Target, small ribosomal subunit protein bS20: MANIKSAKKRISVIEKKTALNRVRKSQIKTAIRRFEDAVAAGNREDAVAKFQYAQKRIYQVASKGTIHKNAAARKVAKLAQKLNGMNA

Starting design, a 66-residue minibinder: DEEARLMMEILEAITREMARRYGPGKVIPYFRPGPRGPELEAINASPEARAEARRLFREFLRRYRQ

Folding the sequences together gives this model.
């Protein structure tokens, strides 16, 4: 009896952690989209602010273990390429 | 991961210093992947500004590890 309840509780914990990781990844996607929107609009000052925010958020998520720091660096490098490609 | 938090803190410090020296939003530091792990880079940086940003990164990293 106790083993069955413990197993059900452990499954619920896994589901909650999975949902939290999805929220963290969604927050990264939102930050990236807002940066991309600023780039598409040609607003370099806004794009710079959004880039710095996105990089900060990505590394915050990495500090939680949701993504590896190498994956964080790859994500940020892609954004940096887009920002660097803006001609004004 | 504590290293990722440290990288974020160092990045904020370097960003603040570059904004002081060159103006806000001019020299923009970031980390890119490298063969020995993430490396500091800077958008719109002269070779001198990039070298200085990398020097600051090494200094802050050394303080944290010691």
């Amino acid at each position: 009896m106790a083993n069955i309840k413990s197993a059900k509780k452990r499954i619920s914990v896994i589901e909650k952690k999975t949902a939290l990781n999805r929220v963290r990844k969604s927050q990264i996607k939102t930050a990236i989209r807002r940066f991309e929107d600023a780039v598409a609009a040609g607003n370099r000052e806004d794009a710079v602010a959004k880039f710095q925010y996105a990089q900060k958020r990505i590394y915050q998520v990495a500090s939680k273990g949701t993504i590896h720091k190498n994956a964080a660096a790859r994500k940020v490098a892609k954004l940096a390429q887009k920002l660097n490609g803006m001609n004004a | 991961d504590e290293e990722a938090r440290l990288m974020m803190e160092i990045l904020e410090a370097i960003t603040r210093e570059m904004a002081r020296r060159y103006g806000p939003g001019k020299v923009i530091p970031y980390f890119r992947p490298g063969p020995r792990g993430p490396e500091l880079e800077a958008i719109n940086a002269s070779p001198e500004a990039r070298a200085e940003a990398r020097r600051l990164f090494r200094e802050f990293l050394r303080r944290y590890r010691q």

The site lay along the target's helices. The binder's first helix ran past target Q55, K56, Y59, Q60, A62, S63 and K69, while its strands and nearby loops reached a largely nonpolar surface including target V48, F51, A73, V76, A80 and L83. Structures were modelled, and every binding outcome is a prediction drawn from them, not a measurement.

## Candidate 1: L11R

Predicted affinity fell with L11R, and the starting design remained the running best. In the first helix, leucine had rested against target Q55. Arginine kept that contact and hydrogen-bonded to target Q52, but binder M7 lost target Y59, which may have outweighed the new bond.

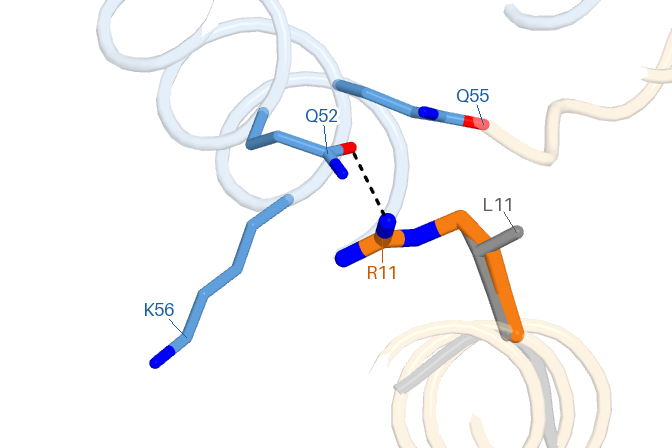
L11R beside target Q52, Q55 and K56, with the old side chain gray, the new one orange and target residues blue. Dashes in these pictures mark polar contacts in a single prediction; the description keeps to bonds found in a majority of the models.

## Candidate 2: F31W

F31W was computed to be unfavorable and was dropped. At this first-strand position, both residues lay against target Y59 and made a backbone hydrogen bond to target Q55, so the contacts did not explain the loss.

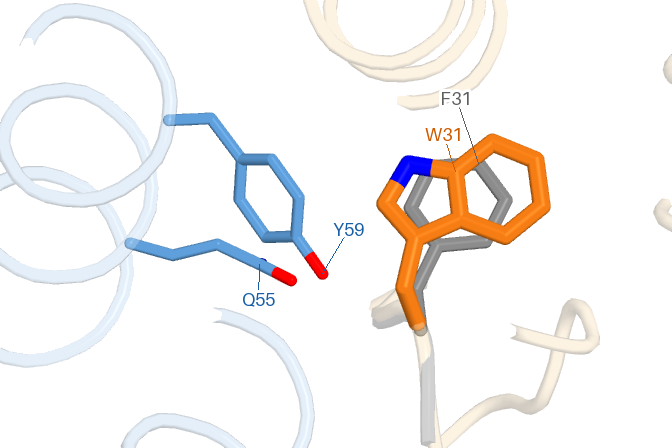
F31W with target Q55 and Y59.

## Candidate 3: A4Y+Y30V

A4Y+Y30V gave a poorer predicted binder. In the helix, Y4 added target K69 to alanine's contacts. On the first strand, V30 kept target F51 and A80 but no longer reached V76, and binder P33, P38 and I43 also lost contacts. Valine may have underfilled the nonpolar patch, though neither substitution was isolated.

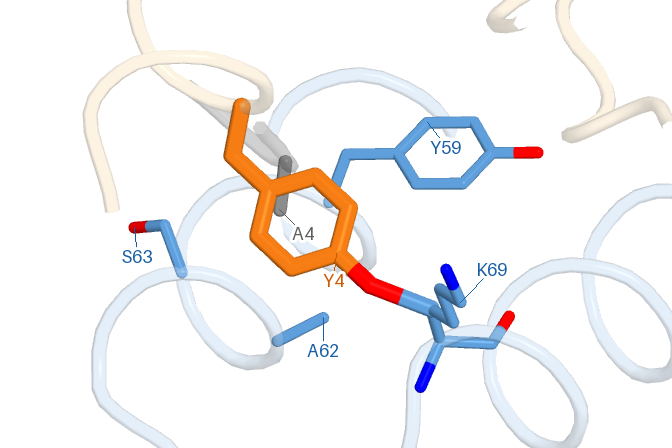
A4Y with target Y59, A62, S63 and K69.

## Candidate 4: D1S+R16A+L40R+E41D

Predicted affinity fell sharply with D1S+R16A+L40R+E41D. The N-terminal D1 had made a backbone hydrogen bond to target S63, whereas binder R16 in the helix and L40 and E41 on the second strand had no stable target contacts. The variant could not be placed reliably on the target, leaving the cause unknown.

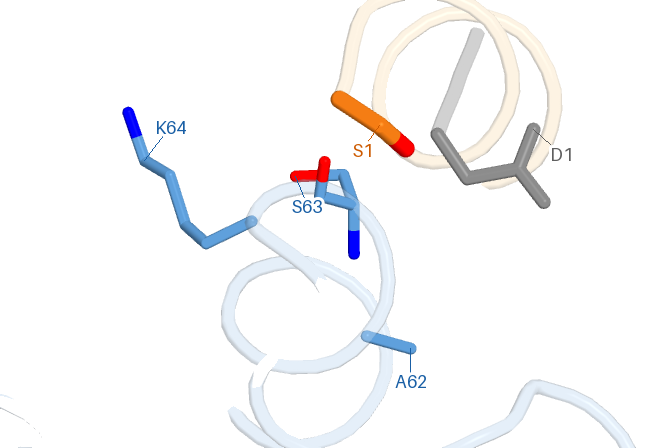
D1S near target A62, S63 and K64, with the variant overlaid on the earlier design's pose.

## Candidate 5: E3Y+I28Q

E3Y+I28Q was computed to be strongly unfavorable. In the helix, Y3 still touched target K69 but could not keep glutamate's salt bridge. Loop residue Q28 traded contact with target V48 for a hydrogen bond to Q52, and binder F31 lost its bond to target Q55. Removing a charge pair and putting an amide beside target F51 could each have been costly.

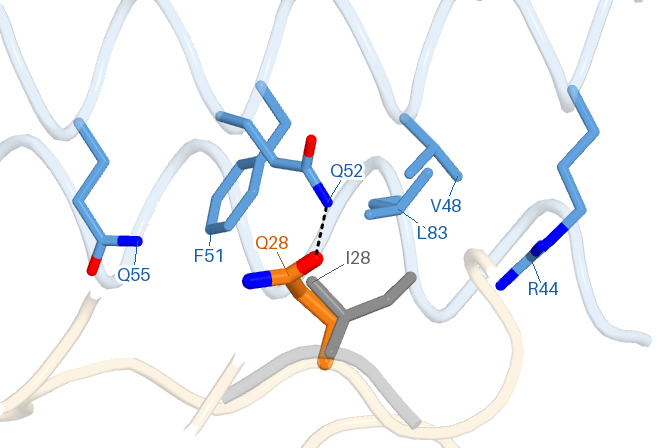
I28Q among target V48, F51, Q52 and Q55.

## Candidate 6: L6E+M7Y+F31I+E41V

L6E+M7Y+F31I+E41V left predicted affinity about the same and was not kept. Binder positions 6 and 41 stayed off the interface, and Y7 met target Y59 as methionine had. I31 only grazed the target, and binder E12 lost its salt bridge to target K56. New contacts from binder L11 to target Y59 and binder Y30 to target A77 may have compensated.

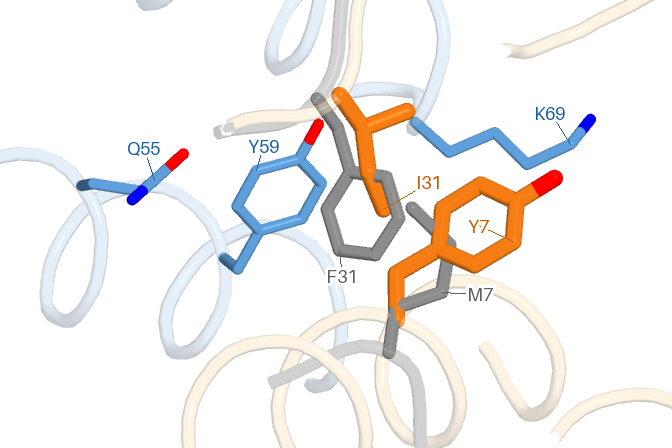
F31I and M7Y with target Q55, Y59 and K69.

## Candidate 7: R5L+G25F+Y30V+P33V

R5L+G25F+Y30V+P33V was a poorer predicted binder. L5 removed a positive charge near target K64 but lost target S63, while F25 in a loop gained target E45, V48 and A49. On the first strand, V30 lost target V76 and V33 lost target R74. The recurrence of Y30V made it a suspect, without proving it responsible.

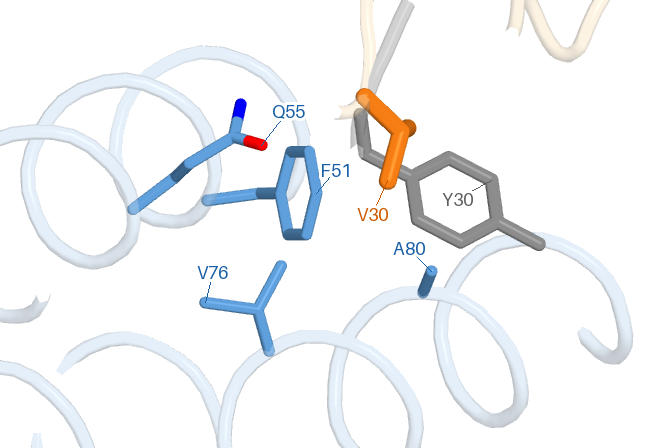
Y30V with target F51, Q55, V76 and A80.

## Candidate 8: F31Y

Predicted affinity rose with F31Y, which became the running best. Tyrosine kept the backbone hydrogen bond to target Q55 and the packing against target Y59. No new contact explained the gain, though a hydroxyl on a ring of the same size may have suited these partly polar neighbors.

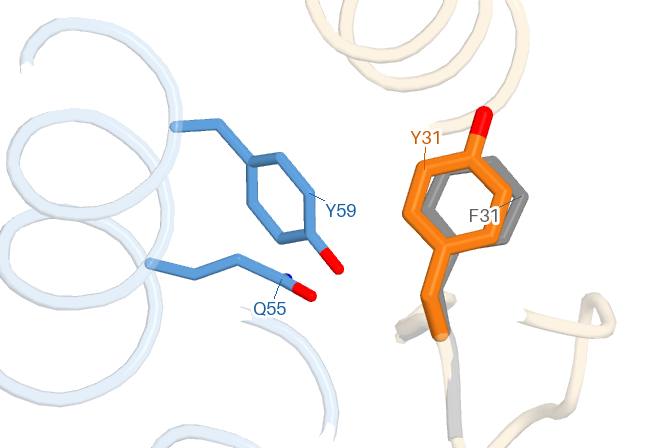
F31Y with target Q55 and Y59.

## Candidate 9: D1E+A4L+R32M+I43L

D1E+A4L+R32M+I43L produced a much poorer predicted binder. E1 kept the backbone bond to target S63, and M32 gave up only a glancing contact with target A73. L4 spread onto target Y59 and K69 as binder E3 and M7 lost packing there, suggesting crowding. Loop residue L43 also lost target F51, so the cost may have been shared.

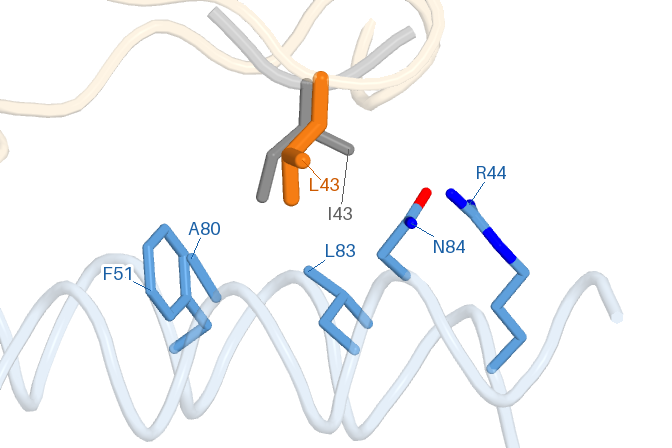
I43L with target F51, A80, L83 and N84.

## Candidate 10: D1Y

With D1Y, predicted affinity fell steeply. Aspartate had sat against target S63 and joined it through a backbone-to-backbone hydrogen bond, whereas tyrosine hardly reached it. The bulky ring probably kept the binder's terminus from settling there.

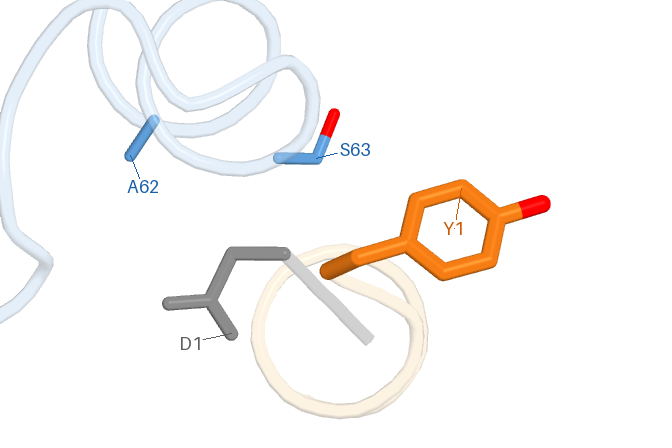
D1Y beside target A62 and S63.

## Candidate 11: K26A+Y31W

K26A+Y31W was computed to be highly unfavorable. Binder loop position 26 had no lasting target contact either way. W31 retained target Q55 and Y59, but binder I43 lost target F51. Together with candidate 2, this suggested that tryptophan fitted position 31 poorly, although K26A may have contributed.

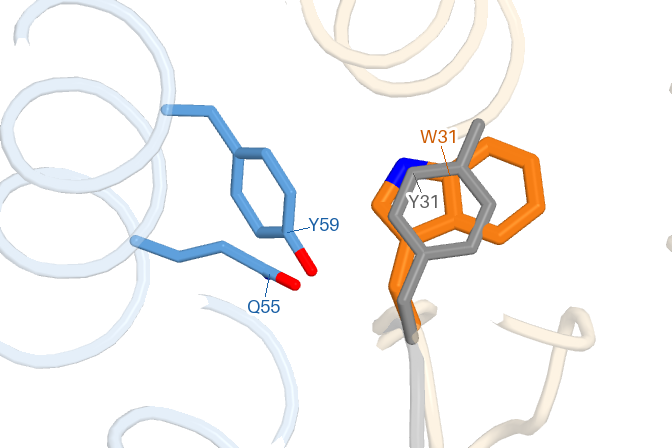
Y31W with target Q55 and Y59.

## Candidate 12: D1T+E3W+A4N+P33V

A large fall in predicted affinity followed D1T+E3W+A4N+P33V. T1 lost the backbone bond to target S63, N4 lost target A62 and V33 lost target R74, while W3 stayed against target K69. As with D1Y, a loosened N-terminus was a plausible cause, here one of several.

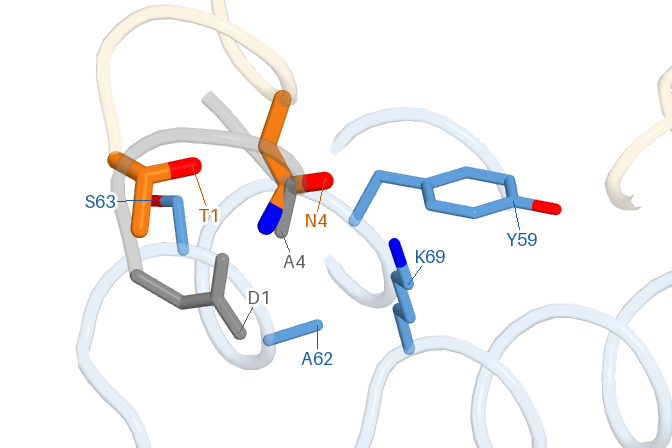
A4N and D1T with target Y59, A62, S63 and K69.

## Candidate 13: D1S+E41D

D1S+E41D was computed to be favorable and joined F31Y in the running best. S1 made backbone hydrogen bonds to target A62 as well as S63, binder P33 gained target A77, and D41 remained off the interface. Small serine may have seated the terminus better, though it was not tested alone. Both substitutions had appeared in candidate 4, pointing to R16A or L40R as the likelier problem in that earlier background.

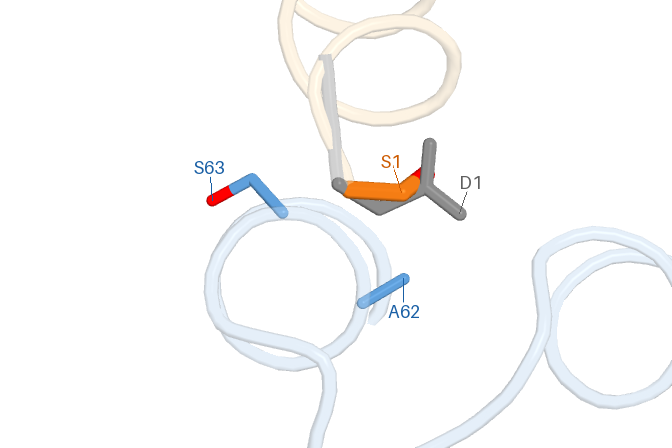
D1S beside target A62 and S63.

## Candidate 14: A4F+Y30L

Predicted affinity fell with A4F+Y30L. L30 retained only target A80, losing F51 and V76. F4 lost target A62, and binder E3 lost its salt bridge to target K69. Either a bulky residue at position 4 or the missing ring at position 30 could have been responsible.

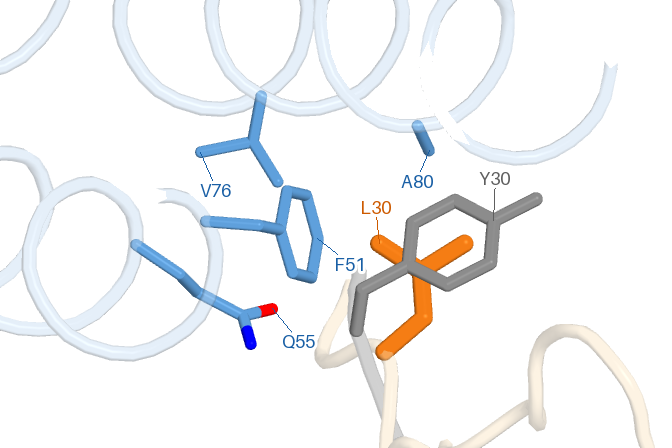
Y30L with target F51, Q55, V76 and A80.

## Candidate 15: L11R

On the current running best, L11R was computed to be roughly neutral and was not kept. Arginine added target Y59 to leucine's contact with Q55, and binder Y31 gained a backbone bond to target Y59. These gains may have been offset as binder E12 lost its salt bridge to target K56 and binder S1 its bond to target A62. The contrast with candidate 1 suggested that the surrounding sequence mattered.

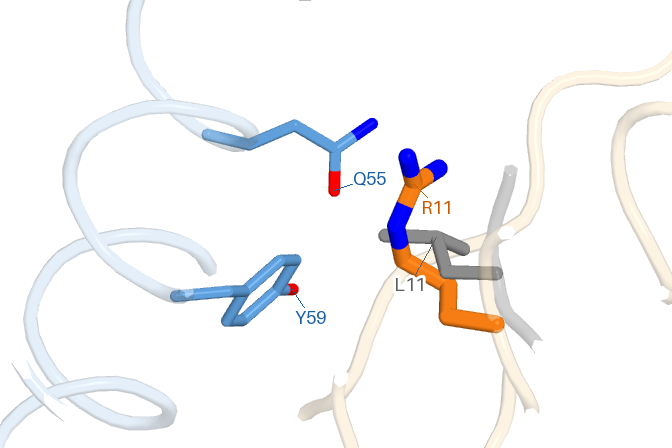
L11R with target Q55 and Y59.

## Candidate 16: L11R+P35R+L40I+A42V

L11R+P35R+L40I+A42V was a better predicted binder, and all four were carried forward. R11 again lay against target Q55 and Y59, and binder I43 gained target N84. Binder positions 35, in a loop, and 40 and 42, on the second strand, had no stable target contacts before or after. Since L11R alone had been neutral, the gain seemed to need at least one of them, perhaps because β-branched isoleucine and valine stiffened the strand.

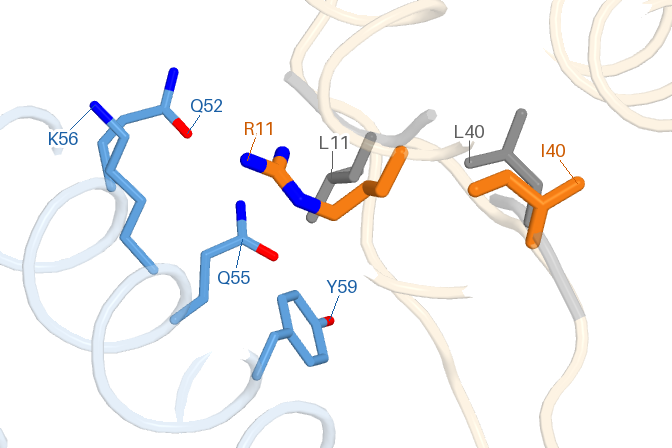
L11R and L40I with target Q52, Q55, K56 and Y59.

## Candidate 17: A4V

Predicted affinity barely moved with A4V, so alanine stayed. Valine touched target S63 as well as A62, but binder M8 lost target S63 and binder M7 lost target K69. The extra bulk apparently just redistributed the helix's packing.

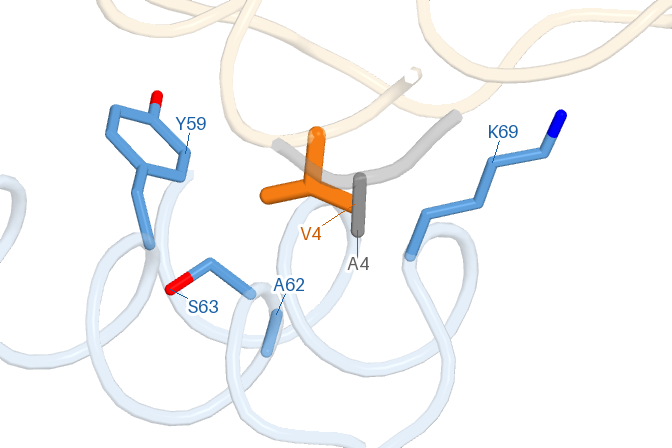
A4V with target Y59, A62, S63 and K69.

## Candidate 18: A4L+M7Y+E12Q+I43M

A4L+M7Y+E12Q+I43M was computed to be unfavorable. M43 kept isoleucine's partners, and Q12, like glutamate, only brushed target K56. L4 reached target Y59, S63 and K69, while Y7 lost target K69, binder R11 lost target Y59, and the backbone bond of binder Y31 shifted from target Y59 to Q55. Leucine may again have displaced its neighbors, but its effect was not isolated.

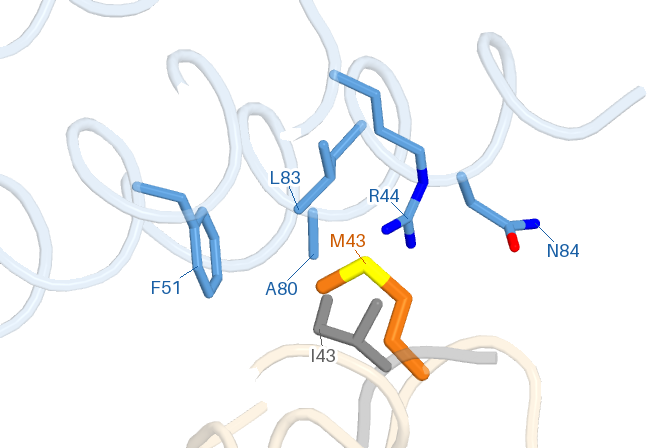
I43M with target F51, A80, L83 and N84.

## The final design and what the target favors

Candidate 16 was the overall best: SEEARLMMEIREAITREMARRYGPGKVIPYYRPGRRGPEIDVINASPEARAEARRLFREFLRRYRQ

It carried D1S+L11R+F31Y+P35R+L40I+E41D+A42V and was a far better predicted binder than the start, with a confidently modelled interface.

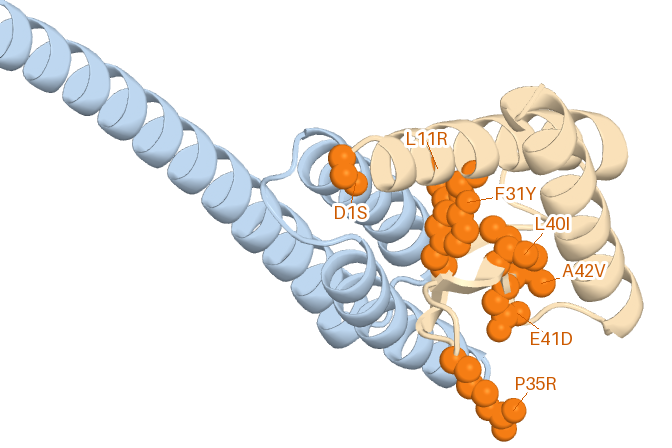
The final complex, with the target pale blue, the binder pale orange and side chains that differ from the start as orange spheres.

Along the binder's first helix, the predictions favored a terminus hydrogen-bonded to the backbone of target S63, with serine at position 1 in the best design. Acidic E3 paired with target K69, small A4 sat on target A62, and the long side chains of M8 and R11 met target Y59.

On the first strand, they favored tyrosine at position 31 against target Y59, ahead of phenylalanine and then tryptophan, and retained Y30 across target F51, V76 and A80. Nonpolar I28 and I43 also met target F51, P33 and P38 covered target A73, and binder N44 hydrogen-bonded to target N84. β-branched residues at binder positions 40 and 42 may have helped indirectly.

The clearest choices to avoid were tyrosine at position 1 and tryptophan at position 31, each predicted to be unfavorable alone. On weaker evidence from combined substitutions, the predictions also disfavored large residues at position 4, aromatic replacements for E3, glutamine at position 28 and aliphatic replacements for Y30.